# Minibinder design against Doc toxin

The target was the death on curing protein, Doc toxin, from Gammaproteobacteria.

Target sequence: MKVVLLPFAKEDLLEIKYYLSKESPQATKIVGQKIKKSLSLLSENPYIGTIKEDGDILEWHIPGIPYTLPYRIINNQIQVLRVFHEAQNKPSKWELNQN

Starting binder sequence: PPEDYEDYIDEKLFYIFEGPSNPEELLEALEEVDEELEELEEDEEIDPEFFFLLRAFRRILRYYIRRLRQ

Structure prediction before any mutation:
């Protein structure tokens, strides 16, 4: 199934890189590889995430790093809404409209 | 033109993510995106979806480069 990183998720990736470049520059490659591996896993197994928000959203915890992928499945696409750091306060709902 | 526009943008995004964070190399990446947009604007058979996605990606890159210059 096609995986699409929505605009906020793309912005989150660059914010993560900004943070890592100051704290642990050598980690960016490892974190990037783990994120890409999870995107490939979701592409092959769309429903492995934990069901949230009355079934409208799924969440996938990326193994080995403290990030979660909130996503939805719509029109035969996996739409990744964010790349969210698990130490931050989660919003009550994930934003779906990302113009 | 790429066959899958989202994959093309994601490849650029992860190349940047995994690469160095110095402003000069990121400005070169931004210049490449600017050049691609100029070529698309001159193409009479422009695909509006690709143009929109690439323009949105340019906006994200510009924001990130400003962050690095702080």
């Amino acid at each position: 199934m096609k995986v699409v990183l929505l605009p906020f998720a793309k912005e989150d990736l660059l914010e993560i890189k900004y943070y890592l470049s100051k704290e642990s520059p050598q980690a960016t490659k490892i974190v990037g590889q783990k994120i890409k591996k999870s995107l490939s896993l979701l592409s092959e197994n769309p429903y492995i995430g934990t069901i949230k928000e009355d079934g409208d959203i799924l969440e996938w915890h990326i193994p080995g790093i403290p990030y979660t992928l909130p996503y939805r499945i719509i029109n035969n696409q996996i739409q990744v809404l964010r790349v969210f750091h698990e130490a931050q306060n989660k919003p009550s709902k994930w934003e779906l409209n990302q113009n | 033109p790429p066959e899958d526009y989202e994959d093309y943008i994601d490849e650029k995004l992860f190349y940047i993510f995994e690469g160095p964070s110095n402003p000069e190399e990121l400005l070169e990446a931004l210049e490449e995106v600017d050049e691609e947009l100029e070529e698309l604007e001159e193409d009479e058979e422009i695909d509006p979806e690709f143009f929109f996605l690439l323009r949105a990606f340019r906006r994200i890159l510009r924001y990130y480069i400003r962050r690095l210059r702080q």

All structures and binding outcomes here were computed, not measured.

Round 1. D7→M/R67→Q replaced two charged binder residues: D7 had formed a salt bridge with target K2, while R67 had paired with target E15 and rested against Y18. The variant ranked about level with the start and was not kept. Neither new side chain held a steady contact, which suggests that both salt bridges were dispensable.

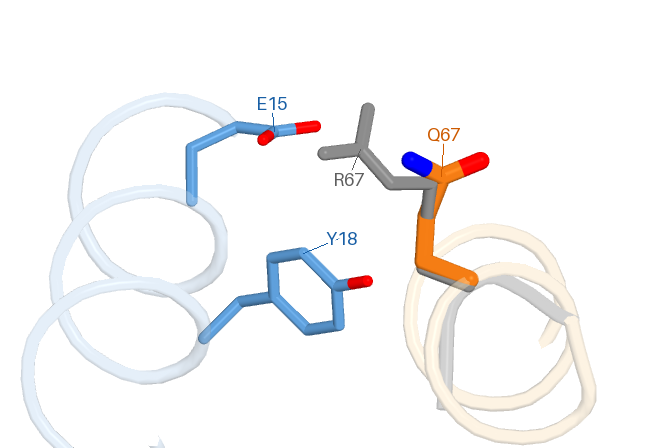
R67→Q near target E15 and Y18, with the old side chain gray, the new one orange and target residues blue. The close-ups each come from a single predicted structure, whose polar contacts are dashed; the text follows the consensus of the predictions, so the two can differ.

Round 2. E3→D shortened a binder loop residue that had no lasting contact with the target. Computed binding was essentially unchanged, and E3 stayed. The aspartate kept the same charge and likewise found no partner.

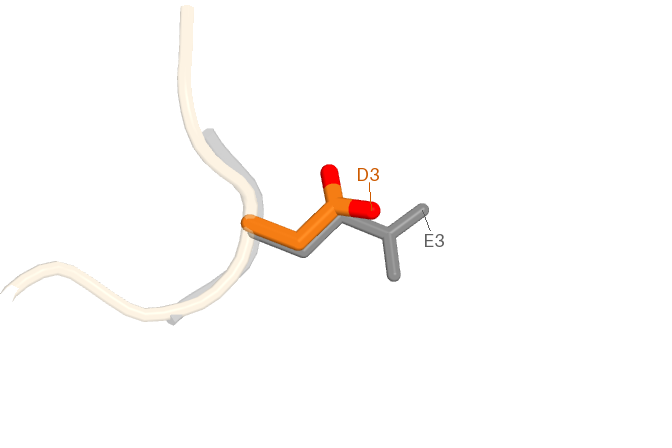
E3→D, with no target residue close enough to draw.

Round 3. E18→N/L68→A altered binder E18, which had lain against target K29 and formed a salt bridge with K36, and binder L68, which had touched target Y18. Computed binding went down sharply, and the pair was dropped. A68 still reached target Y18, but N18 only grazed target K17. The shorter, neutral asparagine was the likelier cause, though this round could not separate the two.

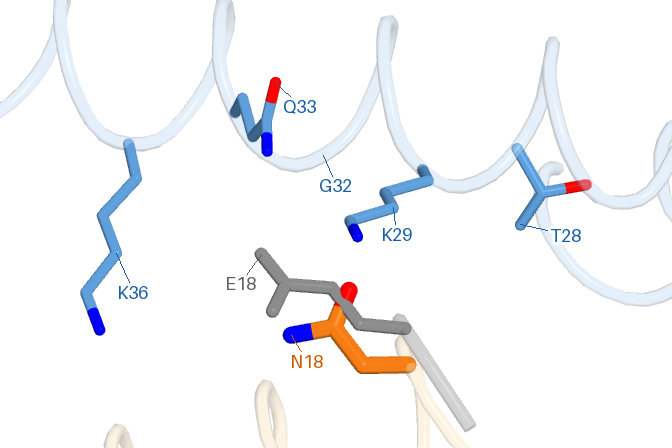
E18→N with target T28, K29, G32, Q33 and K36.

Round 4. L13→R/I16→L changed two residues in the binder's first helix. L13 had nestled among target K10, L13 and L14, and I16 had made a backbone hydrogen bond to target K17. The variant ranked far lower and was discarded. No reliable binding pose emerged, plausibly because arginine brought a positive charge into a greasy patch beside a lysine.

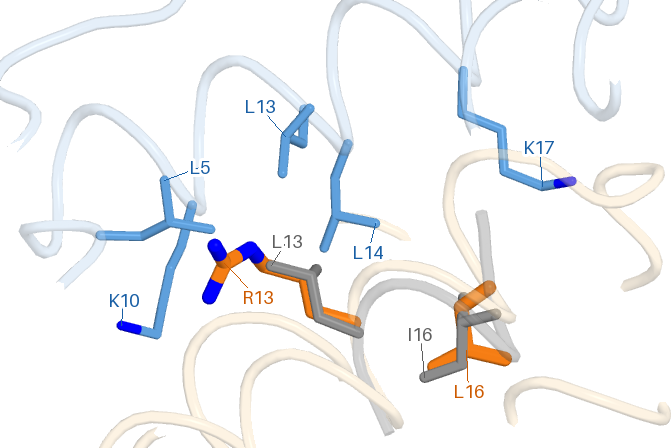
L13→R/I16→L, laid onto the earlier pose, with target L5, K10, L13, L14 and K17.

Round 5. D7→S put a small polar residue in place of the binder aspartate paired with target K2. The ranking hardly moved, so D7 remained. Serine made no stable contact, again suggesting that this salt bridge contributed little.

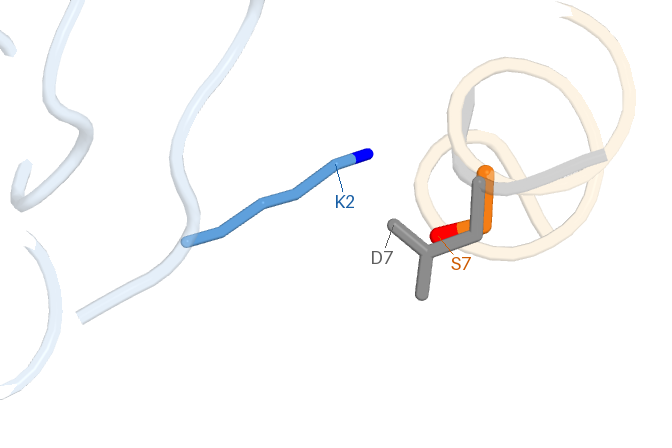
D7→S beside target K2.

Round 6. D4→Q/E18→L removed two binder acids: D4 had paired with target K2, and E18 had paired with target K36 while touching K29. The variant was expected to be a much weaker binder and was set aside. Q4 had no regular partner, and L18 sat against target K29 and G32. Lost charge pairing or a poor fit of the branched leucine could have been responsible.

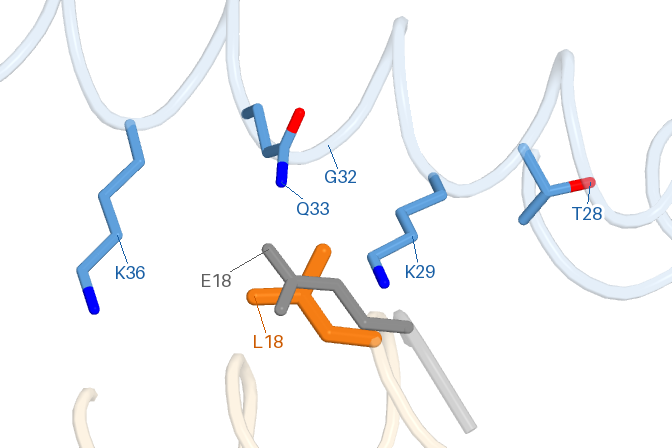
E18→L with target T28, K29, G32, Q33 and K36.

Round 7. F17→Y added a hydroxyl to a binder ring surrounded by target L13, I16, K17, T28, V31 and G32. Computed binding went up, and this became the best design so far. Y17 kept the backbone hydrogen bond to target K17 and much of the packing. Nearby, binder P20, S21 and P23 gained contacts with target K17, P25 and S21, respectively. The benefit may have come from this resettling, since the tyrosine itself gained no partner.

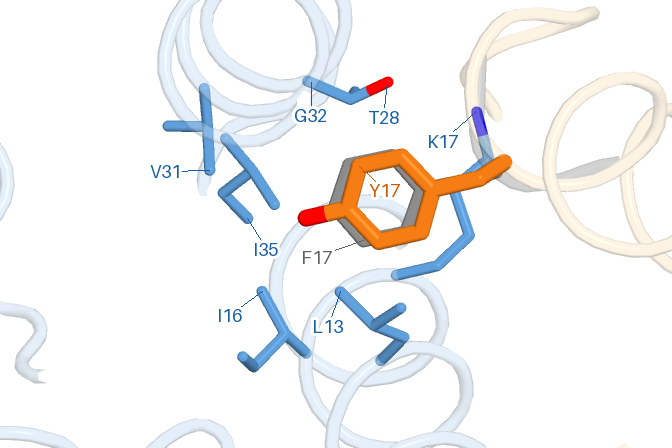
F17→Y among target L13, I16, K17, T28, V31, G32 and I35.

Round 8. E18→N, now on its own, replaced the binder glutamate that leaned on target K36 and paired with its charge. The variant ranked far below the best design so far and was not kept. Its placement on the target was uncertain. Asparagine, shorter and less suited to a helix, probably could not stand in for glutamate, a loss that could also account for round 3.

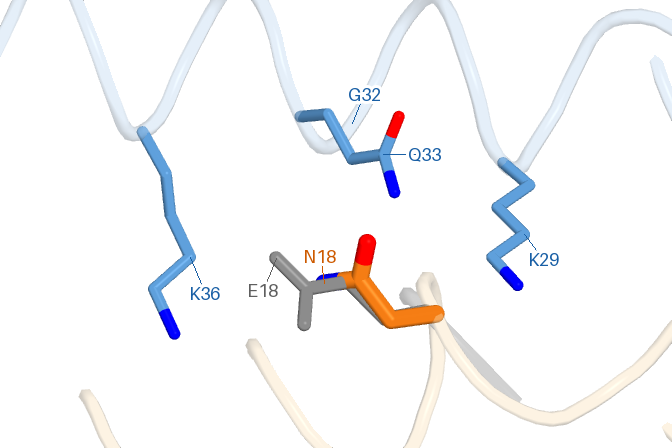
E18→N, laid onto the earlier pose, with target K29, G32, Q33 and K36.

Round 9. F14→S/F57→E/Y64→K exchanged three binder aromatics for polar residues. F14 had contacted target L5, K36 and L39, and F57 had brushed target K10 and L14. Y64 had covered target L14, E15 and Y18, with a hydrogen bond to E15. Computed binding went down steeply, and the changes were dropped. No dependable pose was found, presumably because so much nonpolar surface had gone at once.

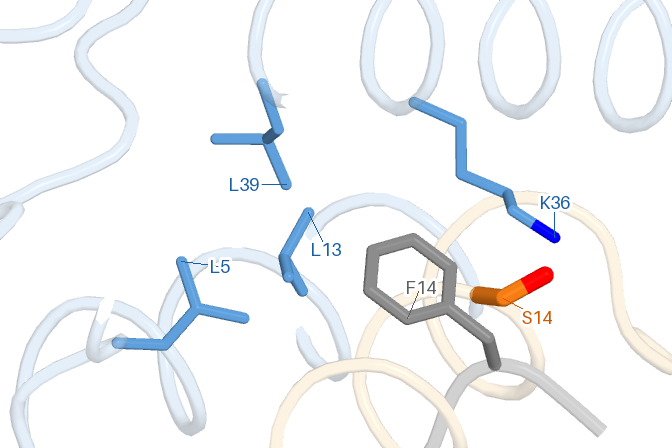
F14→S, laid onto the earlier pose, with target L5, L13, K36 and L39.

Round 10. L13→W/L26→T/I60→H changed one residue in each binder helix. L13 had sat against target K10, L13 and L14, L26 against target K17, and I60 against target E11 and L14. This variant ranked much lower and was discarded. The model could not place it with confidence. Tryptophan may have crowded its site, or the two more polar residues may have loosened the packing.

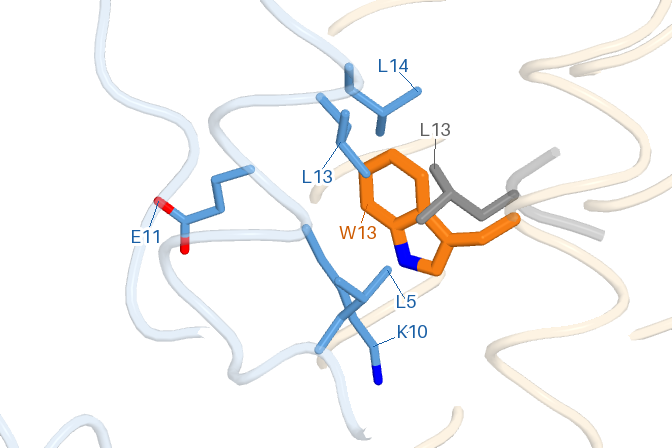
L13→W with target L5, K10, E11, L13 and L14.

Round 11. E18→M/Y64→F replaced binder E18, the partner of target K36, and binder Y64, which had lain over target L14, E15 and Y18 and hydrogen-bonded to E15. The result was expected to be a stronger binder and became the best design so far. M18 settled against target G32 and Q33, while F64 kept the ring's packing and added target E11. Neither change was tested alone, but the K36 salt bridge was evidently not essential here. Methionine, long and unbranched near the backbone like glutamate, may have fitted where asparagine and leucine did not.

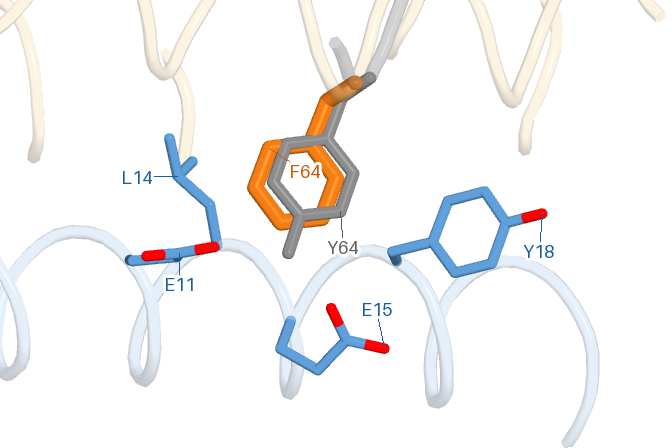
Y64→F with target E11, L14, E15 and Y18.

Round 12. E49→F placed an aromatic ring in the binder's third helix, where the glutamate had no steady target contact. Computed binding went far down, and E49 was retained. The prediction gave no trustworthy pose. Interface contacts did not explain this result, though an effect on the binder's own fold was possible.

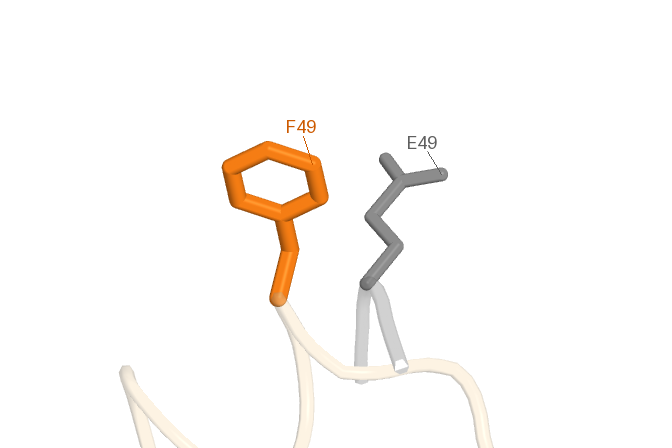
E49→F, laid onto the earlier pose, with no target residue near enough to show.

Round 13. L13→V/N22→T altered binder L13, in contact with target K10, L13 and L14, and binder N22, a loop residue that just reached target S21. The variant ranked far lower and was left behind. It had no well-defined pose. Valine may have been too short for the site. Leucine thus seemed a close fit, although every replacement for it had come with other changes.

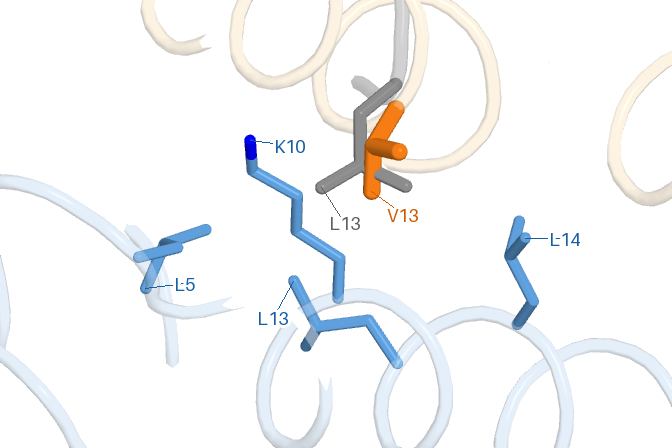
L13→V with target L5, K10, L13 and L14.

Round 14. D10→Q/F14→W/L26→F enlarged three binder side chains. D10 had only skimmed target V3, L5 and K10, F14 had rested on target K36 and L39, and L26 had touched target K17. Computed binding went up, making this the best design so far. Q10 hydrogen-bonded to the backbone of target V3 and L5 and lay against V4 and L5. W14 met target L13, G32, I35 and K36, and F26 spanned target L14, K17 and Y18. Fuller coverage of the surface probably helped, but no single change could be credited.

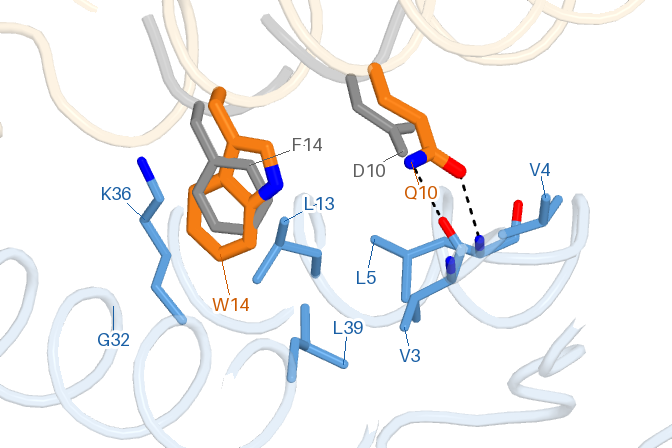
F14→W and D10→Q with target V3, V4, L5, L13, G32, K36 and L39.

Round 15. Q10→M removed the binder amide that had hydrogen-bonded to the backbone of target V3 and L5. The variant ranked about the same, and Q10 stayed. M10 simply leaned on target L5, so either nonpolar contact made up for the hydrogen bonds or they had added little.

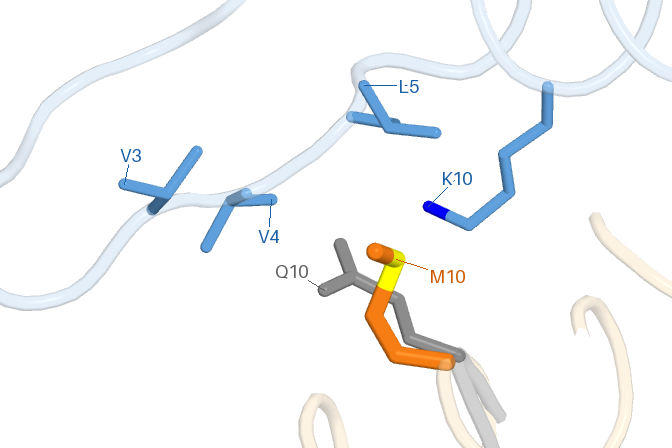
Q10→M with target V3, V4, L5 and K10.

Round 16. Q10→M/Y17→F/S21→E changed three binder residues that had hydrogen-bonded to the target backbone: Q10 at V3 and L5, Y17 at T28 and G32, and S21 at P25. Computed binding held steady, and the changes were not adopted. M10 again touched target L5, and E21 scarcely reached target P25. F17 kept the tyrosine's packing and its backbone bond to target K17, suggesting that the ring mattered more than the hydroxyl in this design.

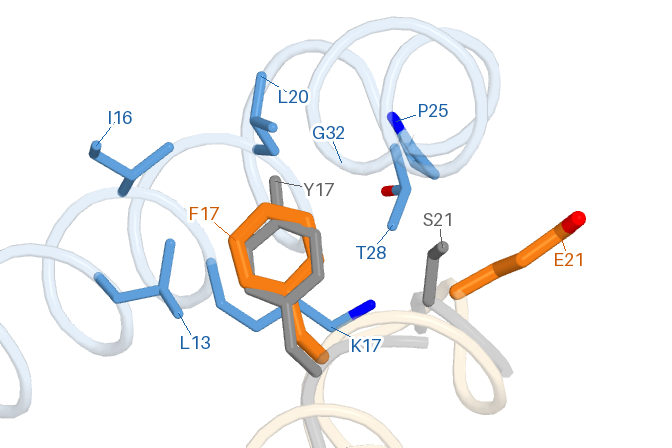
Y17→F and S21→E with target L13, I16, K17, L20, P25, T28 and G32.

Round 17. R67→K/L68→A changed two binder residues that had flanked target Y18, with R67 also pairing with target E15. The ranking was little altered, and the pair was not carried forward. K67 preserved both contacts and added a backbone hydrogen bond to target Y18, while A68 almost lost touch with it. This edge of the interface appeared tolerant.

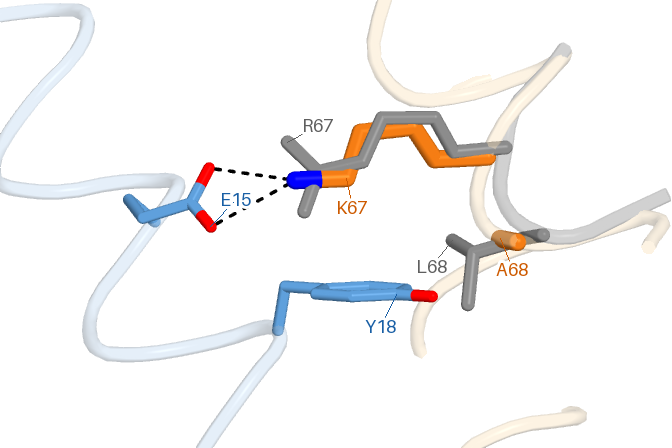
R67→K/L68→A with target E15 and Y18.

The best design overall came from round 14 and carried D10→Q/F14→W/F17→Y/E18→M/L26→F/Y64→F. It ranked far higher than the start, and its interface was predicted with confidence.

Final binder sequence: PPEDYEDYIQEKLWYIYMGPSNPEEFLEALEEVDEELEELEEDEEIDPEFFFLLRAFRRILRYFIRRLRQ

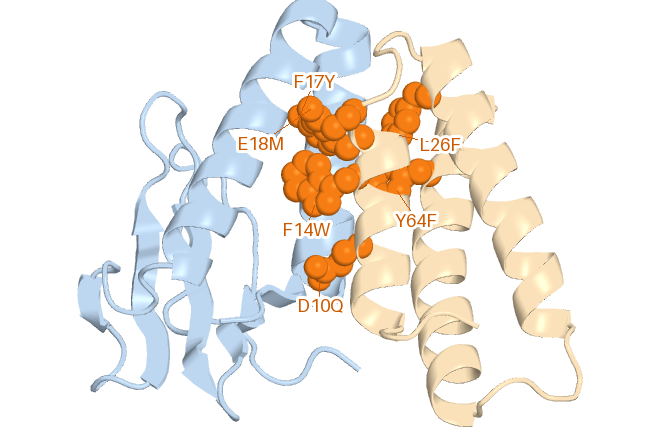
The whole final complex, with the target pale blue, the binder pale orange and side chains that differ from the start as orange spheres.

The predictions favored a largely nonpolar interface centred on the binder's first helix. They preferred leucine at binder position 13, against target K10, L13 and L14, and a large aromatic at binder 14, near target I35 and K36. Binder 17 suited an aromatic ring between target L13, K17, T28 and G32. Tyrosine ranked higher there at first, though phenylalanine was later tolerated. Binder 18 suited a long side chain, methionine or glutamate, along the target's K29 to K36 stretch. The best design also covered target L14 and Y18 with phenylalanines at binder 26 and 64, and accepted glutamine or methionine at binder 10 beside target L5. The salt bridges from binder 7 and 67 seemed optional.

The predictions argued against asparagine at binder 18 and phenylalanine at binder 49, each tested alone. On the less direct evidence of combined changes, they also disfavored replacing binder L13, pairing leucine at binder 18 with the loss of D4, and swapping the binder's nonpolar contact residues for polar or charged ones.